# A nanobody against a Flavobacteriaceae four helix bundle protein

A lysine on a loop between two helices is the most distinctive residue of this site on a four helix bundle protein from Flavobacteriaceae. Its long side chain offers a hydrocarbon stem as well as a charged tip, and exposed backbone and an aspartate lie nearby. All structures and binding effects described here came from computation rather than experiment.

Target sequence: MDYKKLDAWKHGFELVSLIYDETKSYPSEEIYGLVSQMRRSAVSIVSNIAEGSSRNSFKDYYRFIEIAYGSTVELETQVLISIRLGYLKSDSILEEITQLKKLLNGLKRYLKTKF

Starting nanobody sequence: QVQLVESGGGLVQAGGSLRLSCGASGTDLSIYLTGWYRQASGKQRELVASILINGDTYYADSVKGRFTISRDNAKNTVYLQMNSLKPEDTAVYYCKASIVEGGRLYPYWGQGTQVTVSS

The predicted pose of the binder on its target:
């Protein structure tokens, strides 16, 4: 299956750009803290969706989507921390994360019907 | 119960000024991410300006240099000073205040105030 056609991958891909743009304005002391961690978490989401789609079994595919979901929750936590610390200009990234969680949950349900 | 009440909207000639106020009850805005959003007829709501919990400010490109957001903690009020108004600034303006507590986001919206700029 071409992972570039998945709504979860498309939304995750756009989220990477949003995270990179938003973290540009973080304090310099966060370069090796929240900035590095959030960018890594965002990239991990799309990377695991893509890798899962290349696997030979639906069970393996499902396992990678679970990893992508875990990275999404990690990123969500980092965004909540960023809001509380006063680093983000708006809470709109959380709307994008919420949508991505819904798409990943839908994909997980679909894959589970294939075992 | 957190409530936000906007005021200060109205009709103004192009080039004029208005000051919007967002008063809060049931909470202390100094610990919130507070912003002004606007929605023109037939368009999506957009962020205009925000004042971050740390006090830093952000402005959309379309309003930079013309609009100023500020917070008066003693009055528990966030203001939007709008100068050099243009007809394209015509919209309903909404105050939004958001807080993270217990690992959860709590967003609150006011009901909005109309700003109309005539040419």

Numbering runs sequentially along each chain and follows no antibody scheme.

In the starting model, that lysine, target K89, was surrounded by binder L33 from CDR1, L47 from the framework, and L52 and Y58 from CDR2. Binder S50 and N54 hydrogen-bonded to the backbone of target K89 and G86, respectively. From CDR3, K96 and S98 engaged target D91, while V100 and L105 covered the target's helical residues L80, I83 and L94. Every change below was made in the binder, and each mutant was built on and compared with the best design so far.

## L52G + Y58W + V100I

The predicted effect of this mutant was neutral, so it was not kept. Glycine gave up the contacts L52 had made along the target loop from G86 to K89. W58 still lay against target K89, and I100 against L80 and I83. Binder N54 moved its backbone hydrogen bond from target G86 to L85.

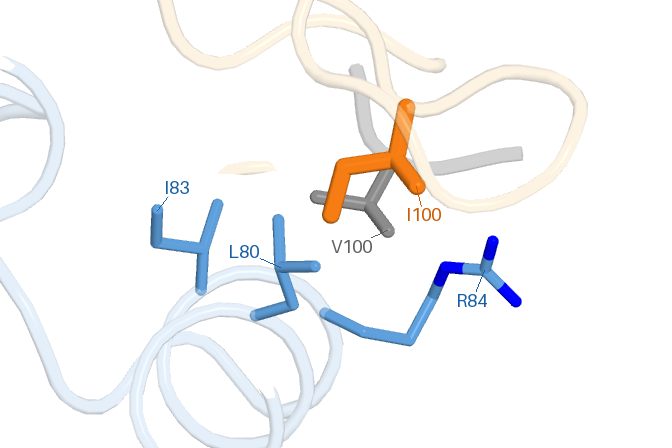
V100I beside target L80, I83 and R84, with the old side chain gray, the new one orange and target residues blue. In every panel, a dashed line is a polar contact in that particular model; only those that persist from model to model count as bonds in the text.

## I31L

I31L came out level in the prediction and was set aside. Neither isomer made lasting contact with the target from this CDR1 position, which fits the lack of effect.

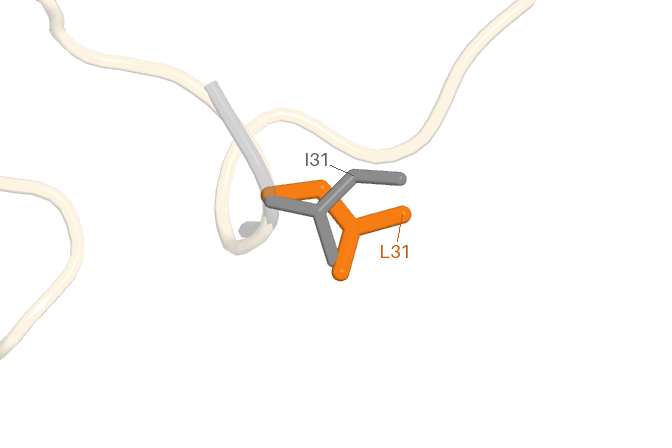
I31L, with no target residue near enough to be drawn.

## S98A

S98A was computed to be favorable and became the best design so far. The serine in CDR3 had hydrogen-bonded to target D91, whereas alanine only grazed it. The contacts do not explain the gain, though burying a hydroxyl costs interactions with water that a hydrogen bond may not repay.

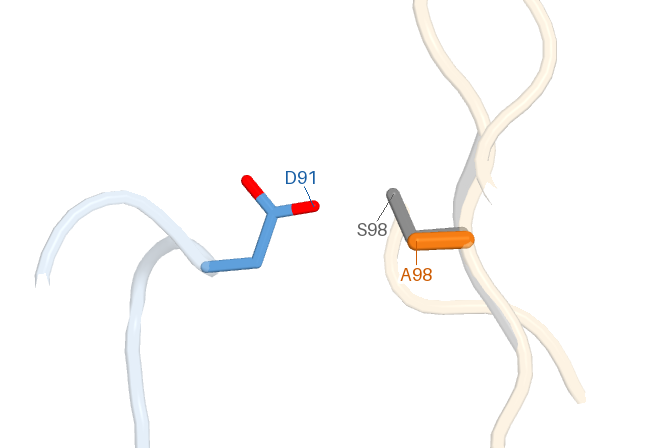
S98A next to target D91.

## Y58W

The Y58W mutant was a poorer predicted binder and was dropped. Both rings rested against target K89, as aromatic faces often do along a lysine stem. The larger indole found no new partner, and the contacts give no clear reason for the loss.

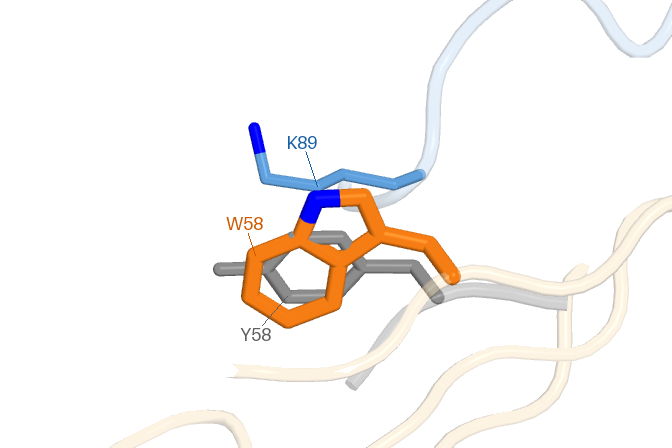
Y58W next to target K89.

## L33F + V100P + G103A

This mutant came out far behind in the prediction and could not be placed reliably on the target. Binder L33 had touched target K89 and S90, V100 had covered L80 and I83, and G103 had brushed L80. Phenylalanine may have crowded the interface, or proline and alanine may have restricted CDR3, but these effects could not be separated.

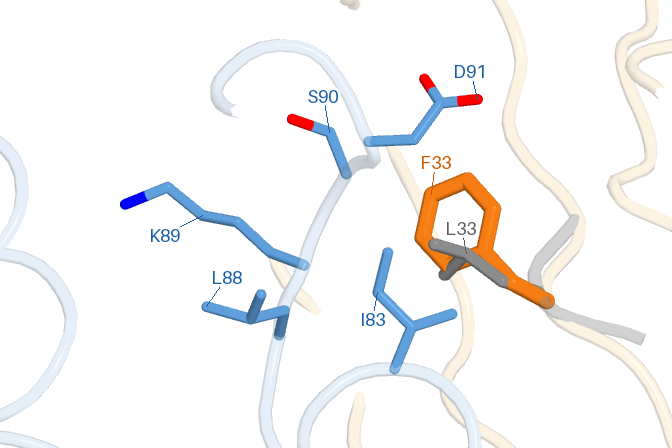
L33F near target I83, K89 and S90, with the mutant overlaid on the earlier design's pose.

## L33I

The predicted effect of L33I was strongly negative, and no dependable binding geometry emerged. Isoleucine matches leucine in size but branches closer to the backbone. The fit against target K89 and S90 therefore seemed to depend on shape as well as hydrophobicity.

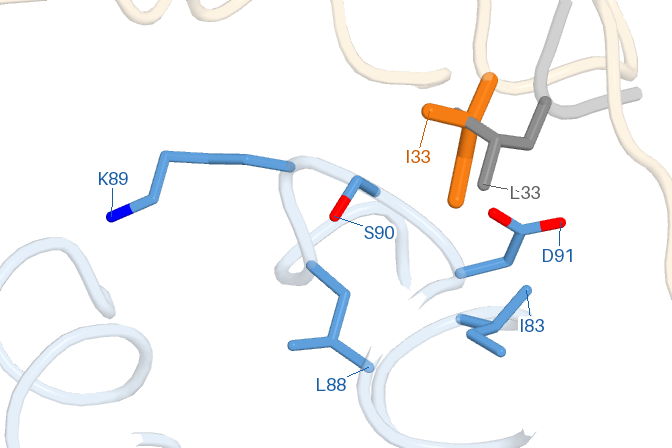
L33I near target I83, K89, S90 and D91.

## L52A

L52A made no real difference in the prediction and was not adopted. Leucine had reached target G86, Y87, L88 and K89, while alanine touched only K89. The leucine's broad contact apparently contributed little on balance.

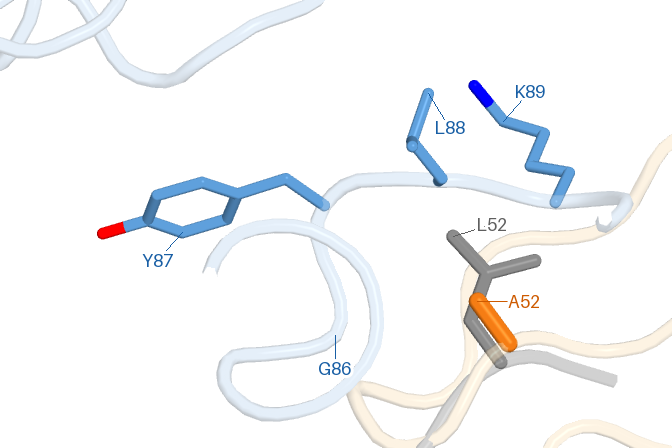
L52A beside the target loop from G86 to K89.

## S50Y + I53W + Y58E + P107R

Together these changes were computed to be highly unfavorable, leaving the binder's position uncertain. S50 had hydrogen-bonded to the backbone of target K89, I53 had leaned on R84, Y58 had flanked K89, and P107 had skimmed D91. Glutamate and arginine offered charges complementary to K89 and D91, but the bulky rings at 50 and 53 may not have fitted. No single change could be blamed.

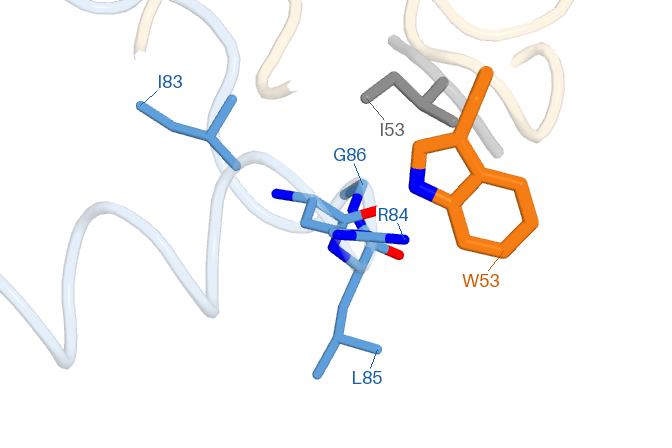
I53W near target I83, R84, L85 and G86, superimposed on the earlier pose.

## S50A + L52N + Y58F + P107F

This mutant was a much poorer predicted binder, without a trustworthy placement. It removed the S50 hydroxyl facing the backbone of target K89, put a polar amide where L52 had lined the loop, and stripped the hydroxyl from Y58. It also added a ring at 107, near target D91. Losing the backbone hydrogen bond was one plausible cause among several.

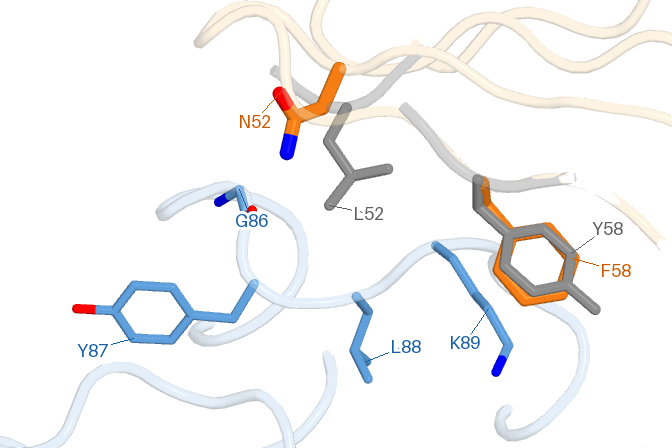
L52N and Y58F by target G86 to K89, overlaid on the earlier pose.

## N54Y

N54Y fell far behind in the prediction, and its complex could not be modelled with confidence. The asparagine had nestled against target G86 and hydrogen-bonded to its backbone. Glycine leaves the main chain accessible to a compact amide, and tyrosine was probably too long to take over that role.

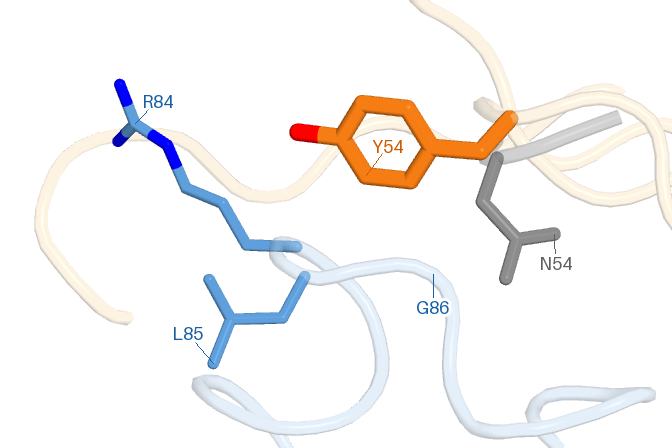
N54Y near target R84, L85 and G86, placed on the earlier pose.

## I53P

For I53P the predicted effect was sharply negative, again with no reliable placement. Isoleucine had rested on target R84. Proline lacks a backbone NH and restricts the main chain, so it may have distorted the CDR2 turn that also carries N54.

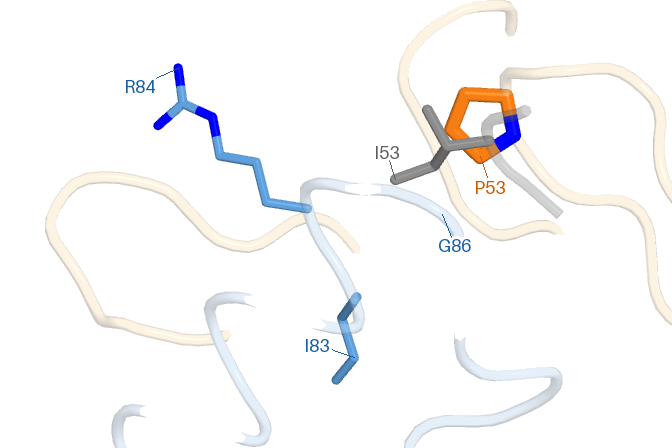
I53P near target I83, R84 and G86, superimposed on the earlier pose.

## L52A + I53T + Y58W

This mutant came out ahead in the prediction, and all three changes were carried forward alongside S98A. A52 sat against target G86, and W58 stayed on K89. Threonine replaced the isoleucine's nonpolar contact with target R84 by a hydrogen bond to that residue's backbone.

Alone, L52A had been neutral and Y58W unfavorable in the predictions, which makes the new bond an appealing explanation. However, I53T was never tried by itself, and the changes may have depended on one another.

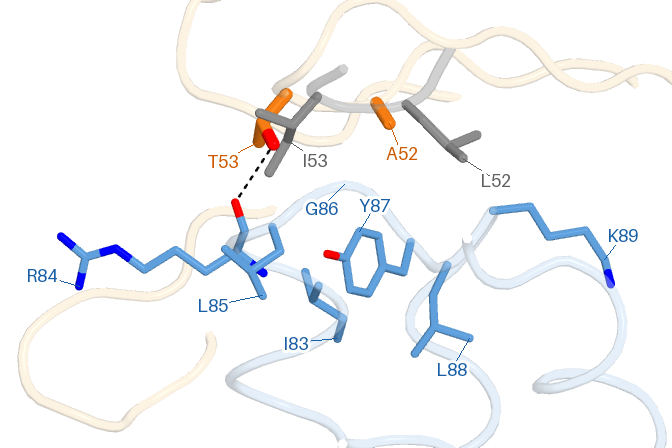
L52A and I53T beside the target stretch from I83 to K89.

## L33I with the revised CDR2

In this background, L33I was computed to be strongly unfavorable and was discarded. Isoleucine kept the contacts with target K89 and S90 but lost the one that leucine now made with I83.

Elsewhere, binder L47 left K89, A52 shifted from G86 to K89, and T53 lost its hydrogen bond to R84. Binder D56 gained contact with K89, and K96 formed a salt bridge with target E95, but these did not compensate. Leucine's shape may have helped seat the whole interface.

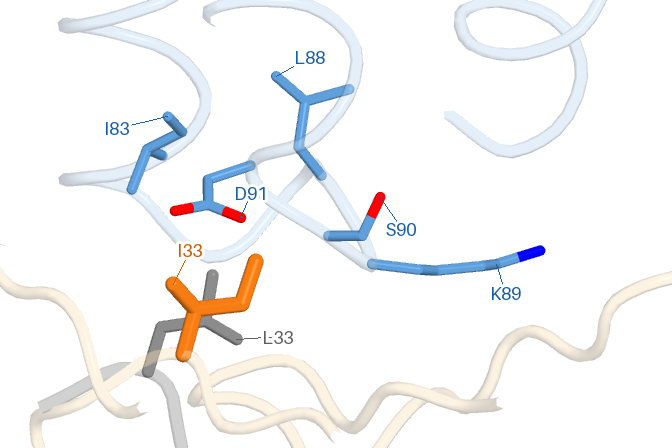
L33I beside target I83, L88, K89 and S90.

## S50A + A98Y + L105A

These changes gave a far poorer predicted binder with no well-defined position. The mutant lost the S50 hydroxyl, put a large ring at 98 beside target D91, and shortened L105, which had covered target I83, D91 and L94. Lost hydrogen bonding, crowding or reduced hydrophobic burial could each have contributed.

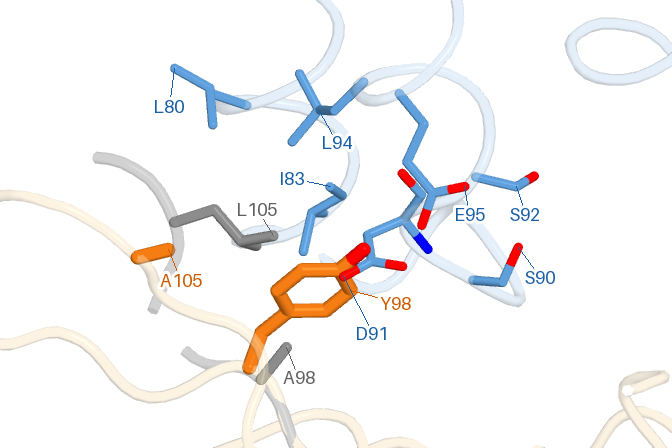
L105A and A98Y near target I83, D91 and L94, overlaid on the earlier pose.

## L33G + T53V + K96L + P107N

The predicted effect was heavily negative, and the mutant found no convincing placement. It removed the L33 side chain from target I83, K89 and S90, the T53 hydroxyl from beside R84, and the K96 charge paired with D91. P107 had been only marginally involved. With so much lost together, no individual cost could be assigned.

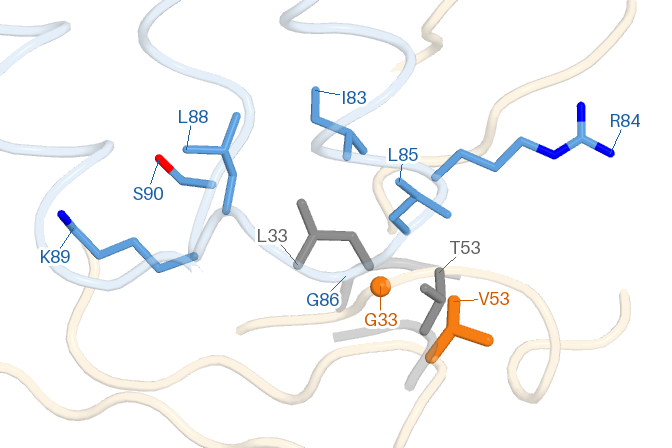
L33G and T53V near target I83, R84, K89 and S90, placed on the earlier pose.

## V100W

V100W trailed by a wide margin in the prediction, with an uncertain binding geometry. Valine had fitted against target L80 and I83, as had isoleucine in the first mutant. This helical surface is hydrophobic, but probably left too little room for an indole.

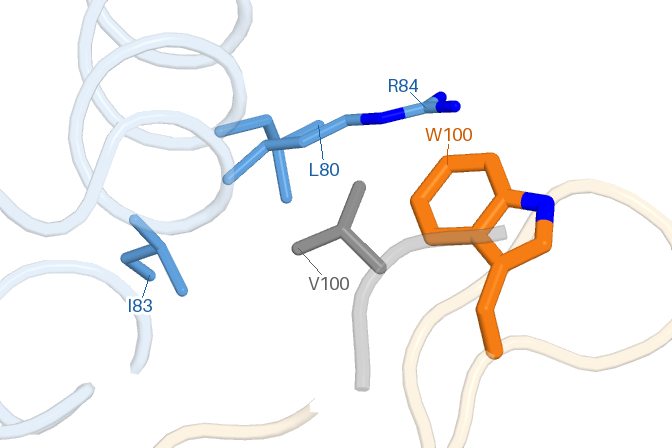
V100W near target L80, I83 and R84, superimposed on the earlier pose.

## K96S

K96S was computed to be very unfavorable, and no credible complex resulted. The lysine had formed a salt bridge with target D91. Serine is short and uncharged, so it probably left that carboxylate without a suitable partner.

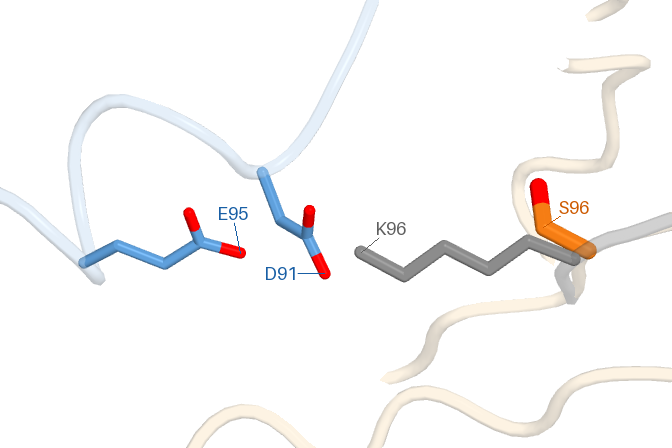
K96S near target D91 and E95, overlaid on the earlier pose.

## I31L + Y32S + D56N + I99T

This mutant was a better predicted binder, and all four changes were kept. Positions 31, 32 and 99 had no persistent target contact before or after, and residue 56 only brushed target G86 in either form. The gained interaction lay elsewhere, a hydrogen bond from binder N54 to the backbone of target L85. The changes may have adjusted the binder's loops indirectly, but none could be credited individually.

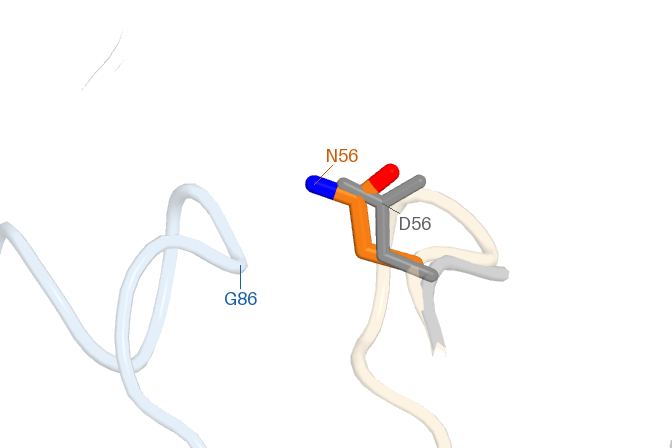
D56N next to target G86.

## The resulting design

That last mutant was the best overall, carrying I31L + Y32S + L52A + I53T + D56N + Y58W + S98A + I99T. It came out far ahead of the start in the prediction, although confidence in its modelled interface was only moderate.

Final nanobody sequence: QVQLVESGGGLVQAGGSLRLSCGASGTDLSLSLTGWYRQASGKQRELVASIATNGNTWYADSVKGRFTISRDNAKNTVYLQMNSLKPEDTAVYYCKAATVEGGRLYPYWGQGTQVTVSS

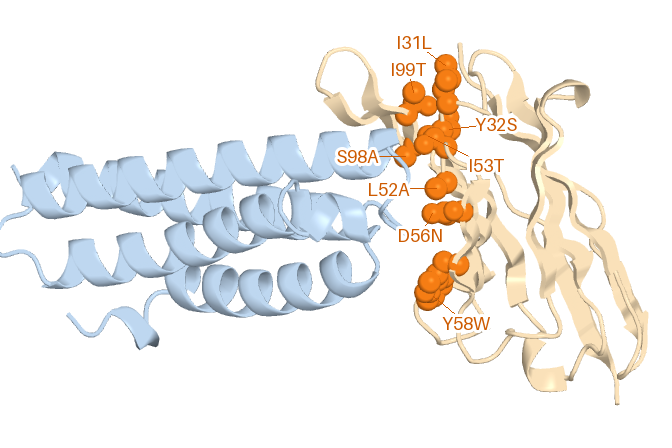
The whole final complex, with the target pale blue, the binder pale orange and side chains that differ from the start as orange spheres.

## What this target wants from a binder

The predictions favored compact polar residues facing exposed target backbone. In the final model, binder S50 hydrogen-bonded to K89, T53 to R84 and G86, and N54 to L85. Target K89 was enclosed by binder L33, L47 and W58, with leucine strongly preferred over isoleucine at 33. Alanine sufficed at 52, and tryptophan at 58 was part of a predicted gain only in company with A52 and T53.

In CDR3, the predictions favored a positive charge at 96 to pair with target D91, and alanine over serine at 98. Modest aliphatic side chains, binder V100 and L105, covered target L80, I83 and L94.

The changes to avoid, according to the predictions, were isoleucine at 33, proline at 53, large rings at 54 or 100, and loss of the lysine at 96. Every mutant that replaced S50 or L105 also had far weaker predicted binding, but each carried other changes, so the case for keeping those residues was less direct.